# Fitting an antibody to a PRC-barrel protein

How can an antibody cover a surface where aromatic rings sit beside charged and polar groups? It has to pack against the rings while supplying partners for the polar atoms it takes away from water. That is the problem at this helix-and-loop site on a PRC-barrel domain-containing protein from Gimesia. All structures and binding effects here come from computation, not experiment.

Target sequence, possibly one domain of the protein: MNRPTATAELEERVASRNGDPHLRSVEEITGYKIQCMEESLGHVEDMIVDTESWSLRYLVIDTRNWLPGKKVIIAFDWITHFTWDDRKAHVDLTKSQVENAPEYDPRLPVNRAYEAQLYDFYGRPTYW

Starting antibody Fv: VH: EVQLVESGGGLVQPGGSLRLSCAASGYDVSEHGSHWVRQAPGKGLEWVGYNALYMNSANYNEKFKGRFTISSDKSKNTAYLQMNSLRAEDTAVYYCSRKNRFGVLAYWGQGTLVTVSS VL: DIQMTQSPSSLSASVGDRVTITCRASQAIYSRLAWYQQKPGKAPKLLIYSASSLQTGVPSRFSGSGSGTDFTLTISSLQPEDFATYYCQEYLSISLTFGQGTKVEIK

The predicted pose of the binder on its target:
């Protein structure tokens, strides 16, 4: 039998980014919708960690319901905030940007050449 | 050092076609997209479009839909602007440009003049 | 599409004057705004990016301010080499829009 108190506490921690401790479970964020400037699209499917810095670097976005056969990644640093009541990760990206972004192939490593293309496309300051 | 050099401008009759080149050095066109910006005599700057080898499709100012095509050739490290069905109002200096690491058009060529006249 | 409206379209000023040029976006663009200087026969030169960040090599008399929809370029003490046309430009998304330009002329 599940314990509602523990689940509620976990959900509160995920949803309280702006007013609570700045710690979140990766599993709690999985499945959140990505809220672009115009509308939400896709869901967080996976996350990519930089093993040199141990930073969460990217979110992998499942767009199959919207862009069949395409996966995209966005930088975790581009998230402005989370909202727990509707399970969204908010980004200051446009729908057009995500639709036209370089495709992510999960079978390939995320290397510097791919990162350069991604940041060039989105027009964002590189972290390197 | 990043450098861009446009070429291929000239006089062309209405309805004609012309291909402009943007030779890039100091970077690989496979990693950076090419923007084209034009300026009619005595007028302001107007964005034409953007494409990169890593993109599925180019993006254009709606004004030019179907007439202009931006492409790149990795082996020559060169971007192109193909202009078809040219009109007198397409007379302008055409610049190629590239974003810097902050996502802003910071690298510009010297421009090449296209004159569309009978 | 985002519309960018610059004001004024032209102005006359003397060396040493403080010059202010404004730019308004038709929708919020946050701080995704750049300012360019262009002299006749030359390519545009980047002055300001991210609304207020000074490009390397640009004199400190140039400054940018604003966020959201309203932006300002200020030249604190106009120099002879500053007589040029100035453009704002949004880079919120893939497409880019320039303002109409502001010509700064010698009085």
């Amino acid at each position: 039998m599940n314990r509602p108190t523990a689940t509620a506490e976990l959900e509160e921690r995920v949803a309280s980014r702006n007013g609570d401790p700045h710690l979140r479970s990766v599993e709690e964020i999985t499945g959140y919708k990505i809220q672009c400037m115009e509308e939400s699209l896709g869901h967080v499917e996976d996350m990519i960690v930089d093993t040199e810095s141990w930073s969460l670097r990217y979110l992998v976005i499942d767009t199959r319901n919207w862009l069949p056969g395409k996966k995209v990644i966005i930088a975790f640093d581009w998230i402005t905030h989370f909202t727990w009541d509707d399970r969204k990760a908010h980004v200051d990206l446009t729908k057009s940007q995500v639709e036209n972004a370089p495709e992510y192939d999960p079978r390939l490593p995320v290397n510097r050449a791919y990162e350069a293309q991604l940041y060039d496309f989105y027009g964002r300051p590189t972290y390197w | 050092e990043v450098q861009l050099v446009e070429s291929g401008g000239g006089l062309v009759q209405p309805g004609g076609s012309l291909r402009l080149s943007c030779a890039a050095s100091g970077y690989d066109v496979s990693e950076h997209g090419s923007h084209w910006v034009r300026q009619a005599p005595g007028k302001g700057l107007e964005w034409v479009g953007y494409n990169a080898l890593y993109m599925n499709s180019a993006n254009y100012n709606e004004k030019f839909k179907g007439r202009f095509t931006i492409s790149s050739d990795k082996s020559k490290n060169t971007a192109y602007l193909q202009m078809n069905s040219l009109r007198a109002e397409d007379t302008a200096v055409y610049y190629c440009s590239r974003k810097n690491r902050f996502g802003v058009l910071a690298y510009w060529g010297q421009g090449t003049l296209v004159t569309v006249s009978s | 599409d985002i519309q960018m409206t610059q004001s004024p379209s032209s102005l006359s000023a003397s060396v040493g004057d403080r010059v202010t040029i404004t730019c308004r976006a038709s929708q919020a663009i946050y701080s995704r705004l750049a300012w360019y200087q262009q002299k006749p026969g030359k390519a545009p030169k980047l002055l300001i990016y991210s609304a207020s960040s000074l490009q390397t090599g640009v004199p400190s008399r140039f400054s940018g301010s604003g966020s959201g929809t309203d932006f300002t370029l200020t030249i604190s003490s106009l120099q002879p080499e500053d007589f040029a046309t100035y453009y704002c430009q949004e880079y919120l998304s893939i497409s880019l829009t320039f303002g109409q330009g502001t010509k700064v002329e010698i009085k």

Residues are numbered sequentially along each chain, and the antibody's are marked heavy or light. Each step edits the incumbent, the best design so far, and is compared with it.

## Step 1: heavy L53P

Heavy L53, in CDR-H2, makes no lasting contact with the target. What does proline do in its place?

Result: Predicted binding is much stronger, and this becomes the incumbent. Proline only grazes target Q117, but heavy E31 gains a backbone hydrogen bond to Q117, and heavy H35 replaces heavy H32 in bonding to target D120. Heavy Y54 leaves target P102 and Q117. Proline restricts the backbone, so it probably acts by reshaping the loop.

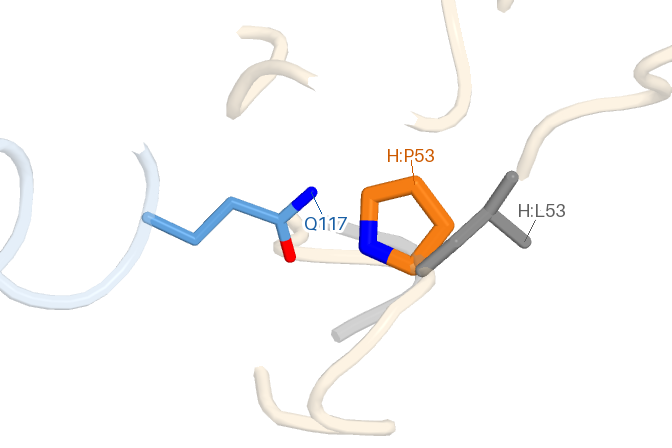
Heavy L53P near target Q117, with the old binder laid onto the new pose; in close-ups the old side chain is gray, the new one orange and target residues blue. Throughout, dashed lines are the polar contacts of just the one model drawn; a bond that most other predictions lack is treated as absent in the text.

## Step 2: heavy Y50N

Heavy Y50 packs against target F121. What follows from trading its ring for a small amide?

Result: The calculation favors the edit, which is carried forward. Asparagine only brushes target D120. Heavy P53 now packs on target Q117 and heavy Y54 on target L108, while heavy M55 and S57 lose contacts. Removing the ring may let CDR-H2 settle differently.

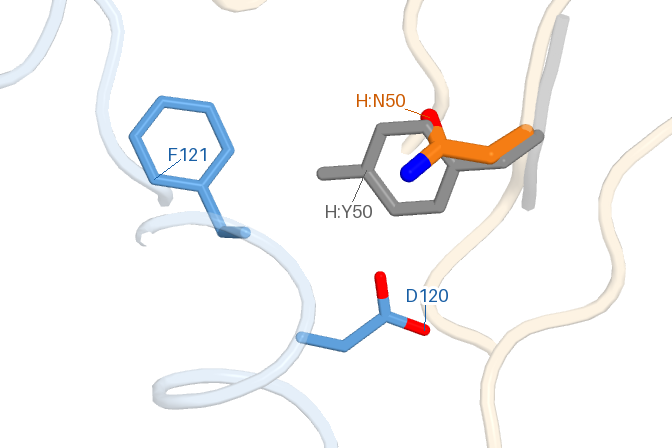
Heavy Y50N with target D120 and F121.

## Step 3: heavy A52L

Heavy A52 rests against target Q117. How does a longer hydrophobic side chain fare?

Result: It ranks about level, so the incumbent stays. Leucine reaches target Q117, D120 and F121, but heavy E31 loses its backbone bond to Q117. The gains and the loss may cancel.

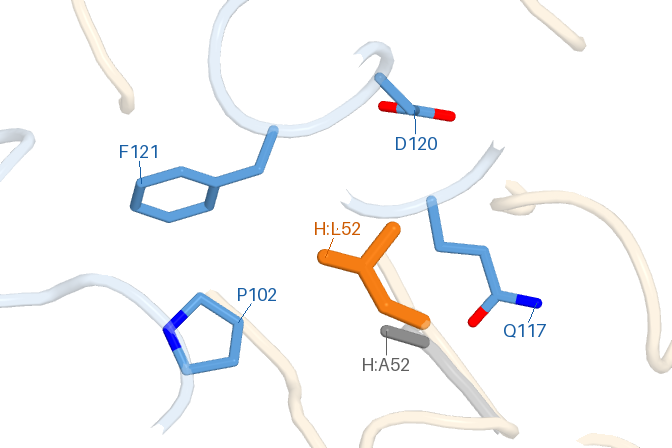
Heavy A52L with target P102, Q117, D120 and F121.

## Step 4: heavy R101F

Heavy R101, in CDR-H3, hydrogen-bonds to the backbone of target T126 and W128, including a bond between the two main chains at T126. Can phenylalanine stand in?

Result: The edit is strongly disfavored by the calculation and is dropped. No reliable pose emerges, so the cause is uncertain. The rigid ring may fit poorly at the target's tail, and it cannot donate hydrogen bonds.

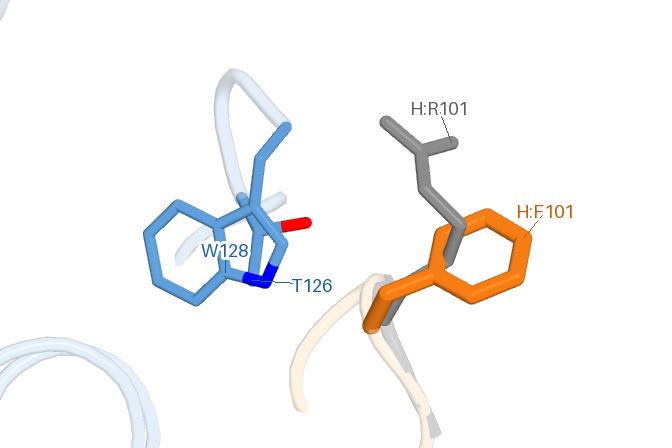
Heavy R101F with target T126 and W128, the variant laid onto the earlier design's pose.

## Step 5: heavy A52L, heavy Y54A and light Y30T

Heavy A52 touches target Q117, and light Y30 touches target M37. Heavy Y54 packs on target L108, N111, A113 and Y114 and hydrogen-bonds to P109, N111 and Q117. What happens when the alanine grows and both tyrosines shrink?

Result: Together the edits are predicted to improve binding, and all three enter the incumbent. Heavy L52 spans target Q117, D120 and F121. Heavy A54 keeps the A113 contact and the backbone bond to Q117, while light T30 packs on target M37 and D92. Heavy A52L alone was neutral, so the gain presumably needs at least one tyrosine edit, but no single edit can be credited.

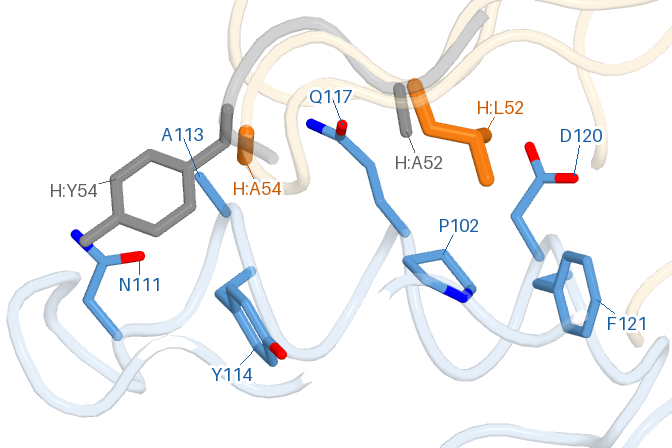
Heavy Y54A and A52L with target residues including A113, Q117, D120 and F121.

## Step 6: heavy G103R

Heavy G103 lies just within reach of target G123 and R124. What does arginine bring?

Result: Predicted binding is weaker, and glycine stays. Arginine packs on target A116, Y119, G123 and R124 and bonds to the A116 backbone. However, heavy R101 loses a bond to target T126, and light T30 loses its packing. The added bulk, or a positive charge beside R124, may displace the antibody.

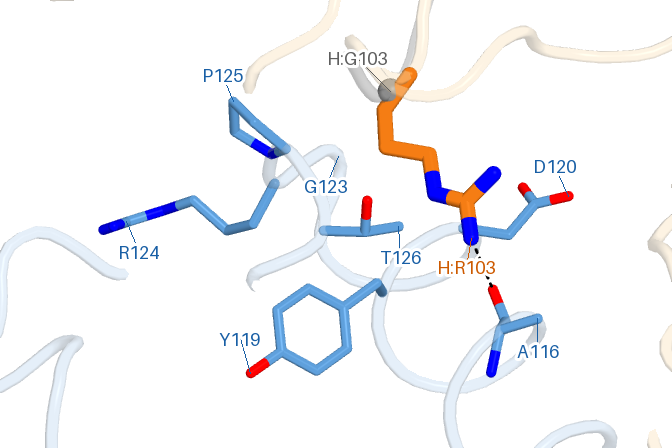
Heavy G103R with target residues including A116, Y119, G123 and R124.

## Step 7: heavy A54G

Heavy A54 packs on target A113 and bonds through its backbone to target Q117. Does its methyl group matter?

Result: Glycine ranks lower and is set aside. The backbone bond survives, but the A113 contact goes, as does heavy N59's packing on target F121. Lost packing and a more flexible loop are both plausible causes.

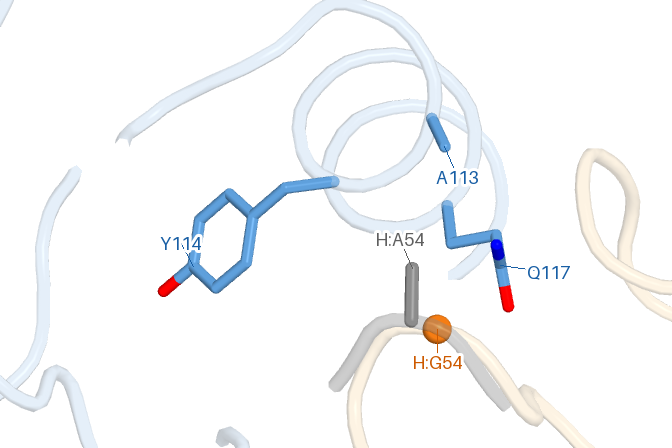
Heavy A54G with target A113, Y114 and Q117.

## Step 8: heavy L52V

Heavy L52 lies against target Q117, D120 and F121. Is valine equivalent?

Result: The edit is predicted to impair binding, so leucine remains. Valine packs only on F121, and heavy H35 gives up D120 to heavy H32 and G33. The shorter, β-branched side chain seems to suit this arrangement of the loop less well.

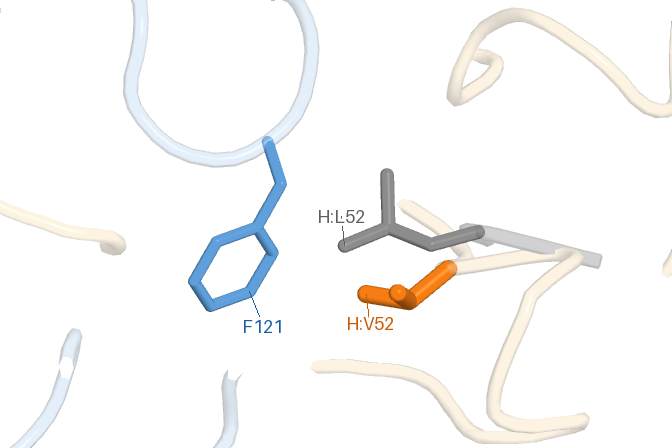
Heavy L52V with target F121, the old binder laid onto the new pose.

## Step 9: heavy N56L

Heavy N56 has no persistent target contact. What does a hydrophobic side chain do here?

Result: Predicted binding is essentially unchanged, and the incumbent stands. Leucine packs on target L108, but this contact may be too peripheral to matter.

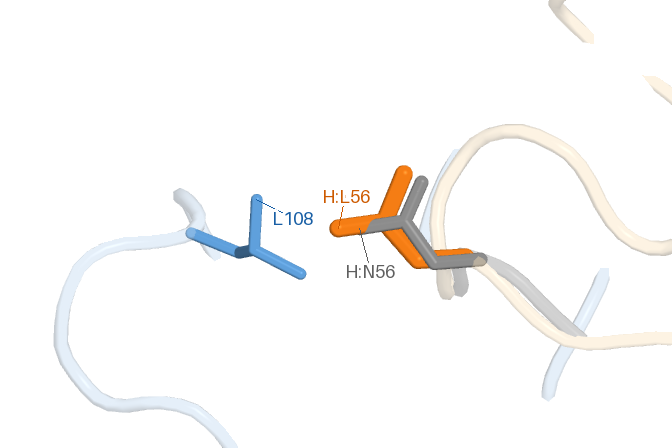
Heavy N56L with target L108.

## Step 10: heavy S30D

Heavy S30, in CDR-H1, hydrogen-bonds through its backbone to target Q117. How does a negative charge affect it?

Result: The two designs rank about equally, and serine is retained. Aspartate makes the same backbone bond, which likely explains the indifference.

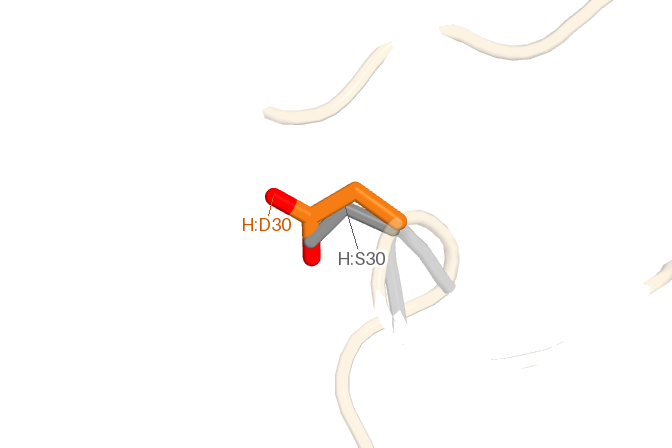
Heavy S30D, with no target residue close enough to be drawn.

## Step 11: heavy G33V, heavy L52P and light Y91F

Heavy G33 skims target Q117 and D120, heavy L52 packs on both and on F121, and light Y91 packs on target G123. How do valine, proline and phenylalanine fare together?

Result: Predicted binding is far weaker, and none is kept. Heavy V33 packs on Q117 and D120, heavy P52 retains only Q117, and light F91 hardly reaches G123. Heavy K99 also loses its salt bridge to D120. Disruption around that aspartate may be the cost, though the blame cannot be divided among the edits.

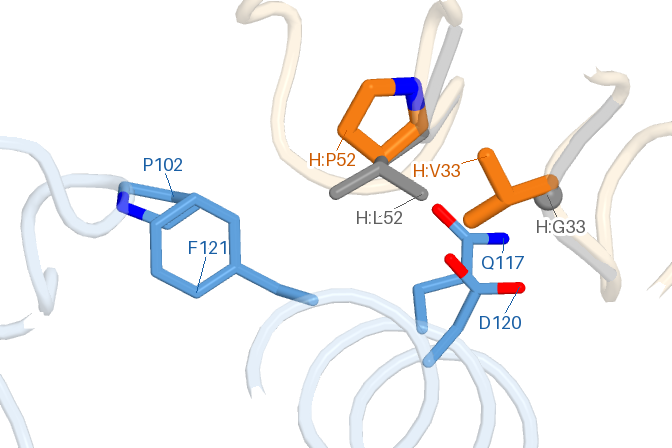
Heavy L52P and G33V with target P102, Q117, D120 and F121.

## Step 12: heavy M55L

Heavy M55 packs on target P102, Y114, Q117 and L118. Can leucine do the same job?

Result: The calculation shows no clear preference, so methionine stays. Leucine keeps all of these contacts except L118, suggesting that either hydrophobic side chain covers the patch adequately.

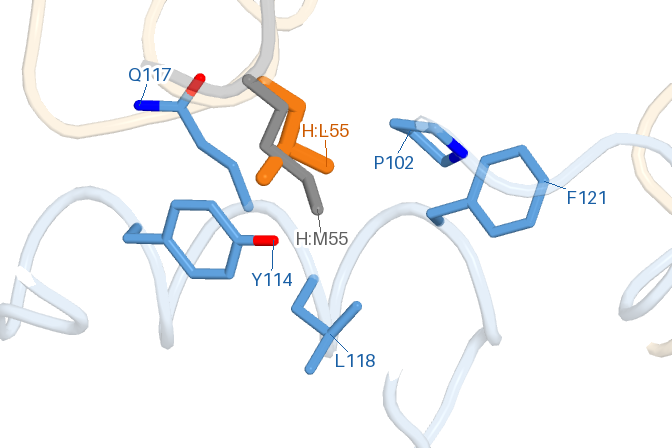
Heavy M55L with target P102, Y114, Q117, L118 and F121.

## Step 13: heavy L52Y, A54Y and R101L

Heavy L52 touches target Q117, D120 and F121, heavy A54 touches target A113 and Q117, and heavy R101 bonds to target T126 and W128. What comes of two tyrosines and a leucine?

Result: The variant ranks about the same as the incumbent and is not adopted. Heavy Y52 adds hydrogen bonds to D120 and the F121 backbone, and heavy Y54 regains its broad contacts around target N111. Heavy L101 keeps only the main-chain bond to T126. Arginine is thus dispensable in this combination, perhaps because leucine fits where phenylalanine did not, or because the tyrosines compensate.

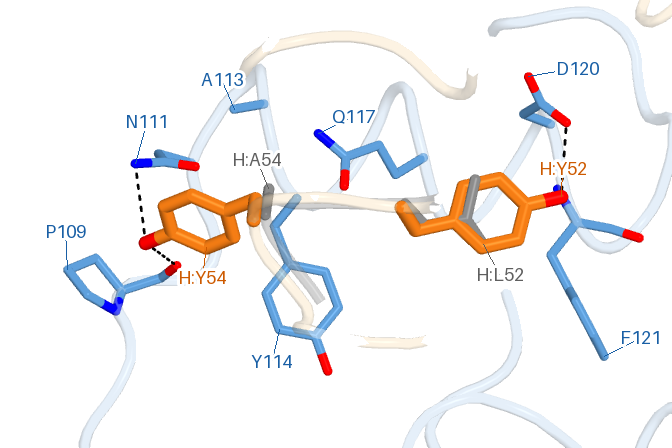
Heavy A54Y and L52Y with target residues including N111, Y114, D120 and F121.

## Step 14: heavy L52S

Heavy L52 covers target Q117, D120 and F121. What changes with a small polar side chain?

Result: Serine is disfavored by the calculation and discarded. It touches only Q117, and heavy P53 loses its packing there. Since alanine matched leucine in step 3, leucine's reach may matter mainly after the tyrosine edits of step 5.

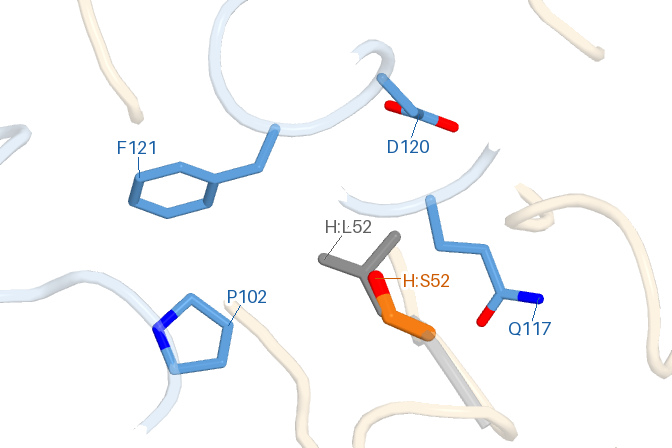
Heavy L52S with target P102, Q117, D120 and F121.

## Step 15: heavy G33N

Heavy G33 makes only glancing contact with target Q117 and D120. What does an amide do beside these polar residues?

Result: The variant ranks lower, leaving the incumbent in place. Asparagine packs on and hydrogen-bonds to both residues, but heavy L52 loses contact with both and heavy P53 with Q117. A side chain here probably competes with CDR-H2 for space.

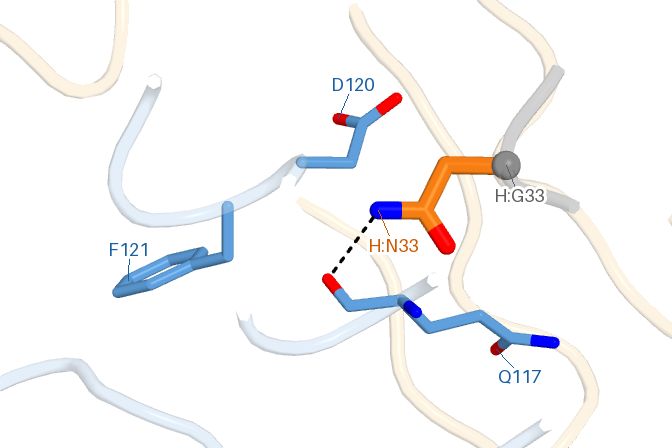
Heavy G33N with target Q117, D120 and F121.

## Step 16: light A28V

Light A28, in CDR-L1, just reaches target M37. What do two more carbons do?

Result: Predicted binding hardly moves, and alanine is kept. Valine packs on M37, but a small contact at the rim apparently adds little.

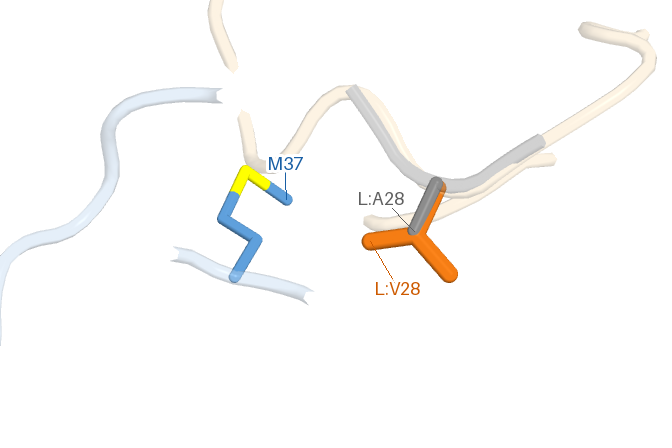
Light A28V with target M37.

## Step 17: heavy K99E

Heavy K99, in CDR-H3, packs on target D120, forms a salt bridge with it and bonds to its backbone. What follows from reversing the charge?

Result: The edit is predicted to impair binding severely and is rejected. The variant has no dependable pose. Most likely, glutamate replaces the attraction to D120 with repulsion.

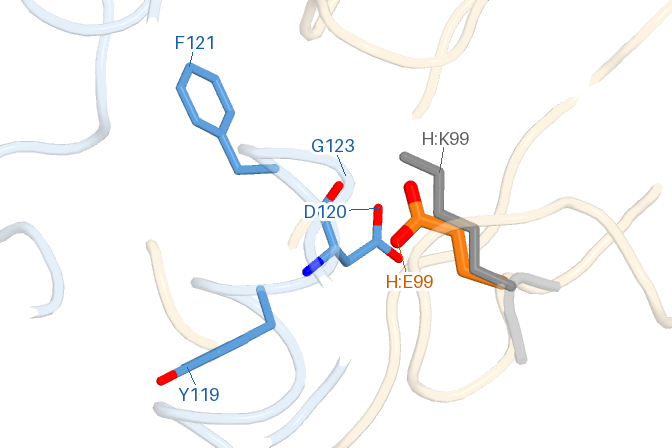
Heavy K99E with target Y119, D120, F121 and G123, the variant laid onto the earlier design's pose.

## The best design

The design from step 5 is best overall, carrying heavy Y50N, A52L, L53P and Y54A and light Y30T. It ranks far above the start, and its interface is predicted with confidence.

Final sequence: VH: EVQLVESGGGLVQPGGSLRLSCAASGYDVSEHGSHWVRQAPGKGLEWVGNNLPAMNSANYNEKFKGRFTISSDKSKNTAYLQMNSLRAEDTAVYYCSRKNRFGVLAYWGQGTLVTVSS VL: DIQMTQSPSSLSASVGDRVTITCRASQAITSRLAWYQQKPGKAPKLLIYSASSLQTGVPSRFSGSGSGTDFTLTISSLQPEDFATYYCQEYLSISLTFGQGTKVEIK

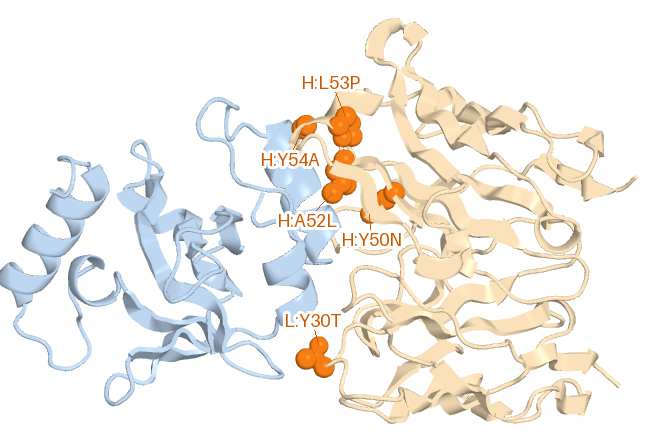
The whole final complex, with the target pale blue, the binder pale orange and side chains that differ from the start as orange spheres.

## What this target wants

The predictions favor an interface centered on target Q117, D120 and F121. Q117 takes backbone hydrogen bonds from heavy S30, E31 and A54, while D120 pairs with heavy H35 and the positive charge of heavy K99. F121 is covered by heavy L52, heavy N59 and light I94. Toward the edges, heavy R101 holds the target's tail and light T30 and L92 cover target M37.

In the heavy chain, the calculation prefers proline at 53 and asparagine over tyrosine at 50. In the final setting it favors leucine over valine or serine at 52 and alanine over glycine at 54, and accepts methionine or leucine at 55.

It argues against a negative charge at heavy 99, phenylalanine at heavy 101, and replacing the glycines at heavy 33 and 103 with the larger residues tried. Extra hydrophobic contacts at heavy 56 and light 28 bring no clear predicted gain.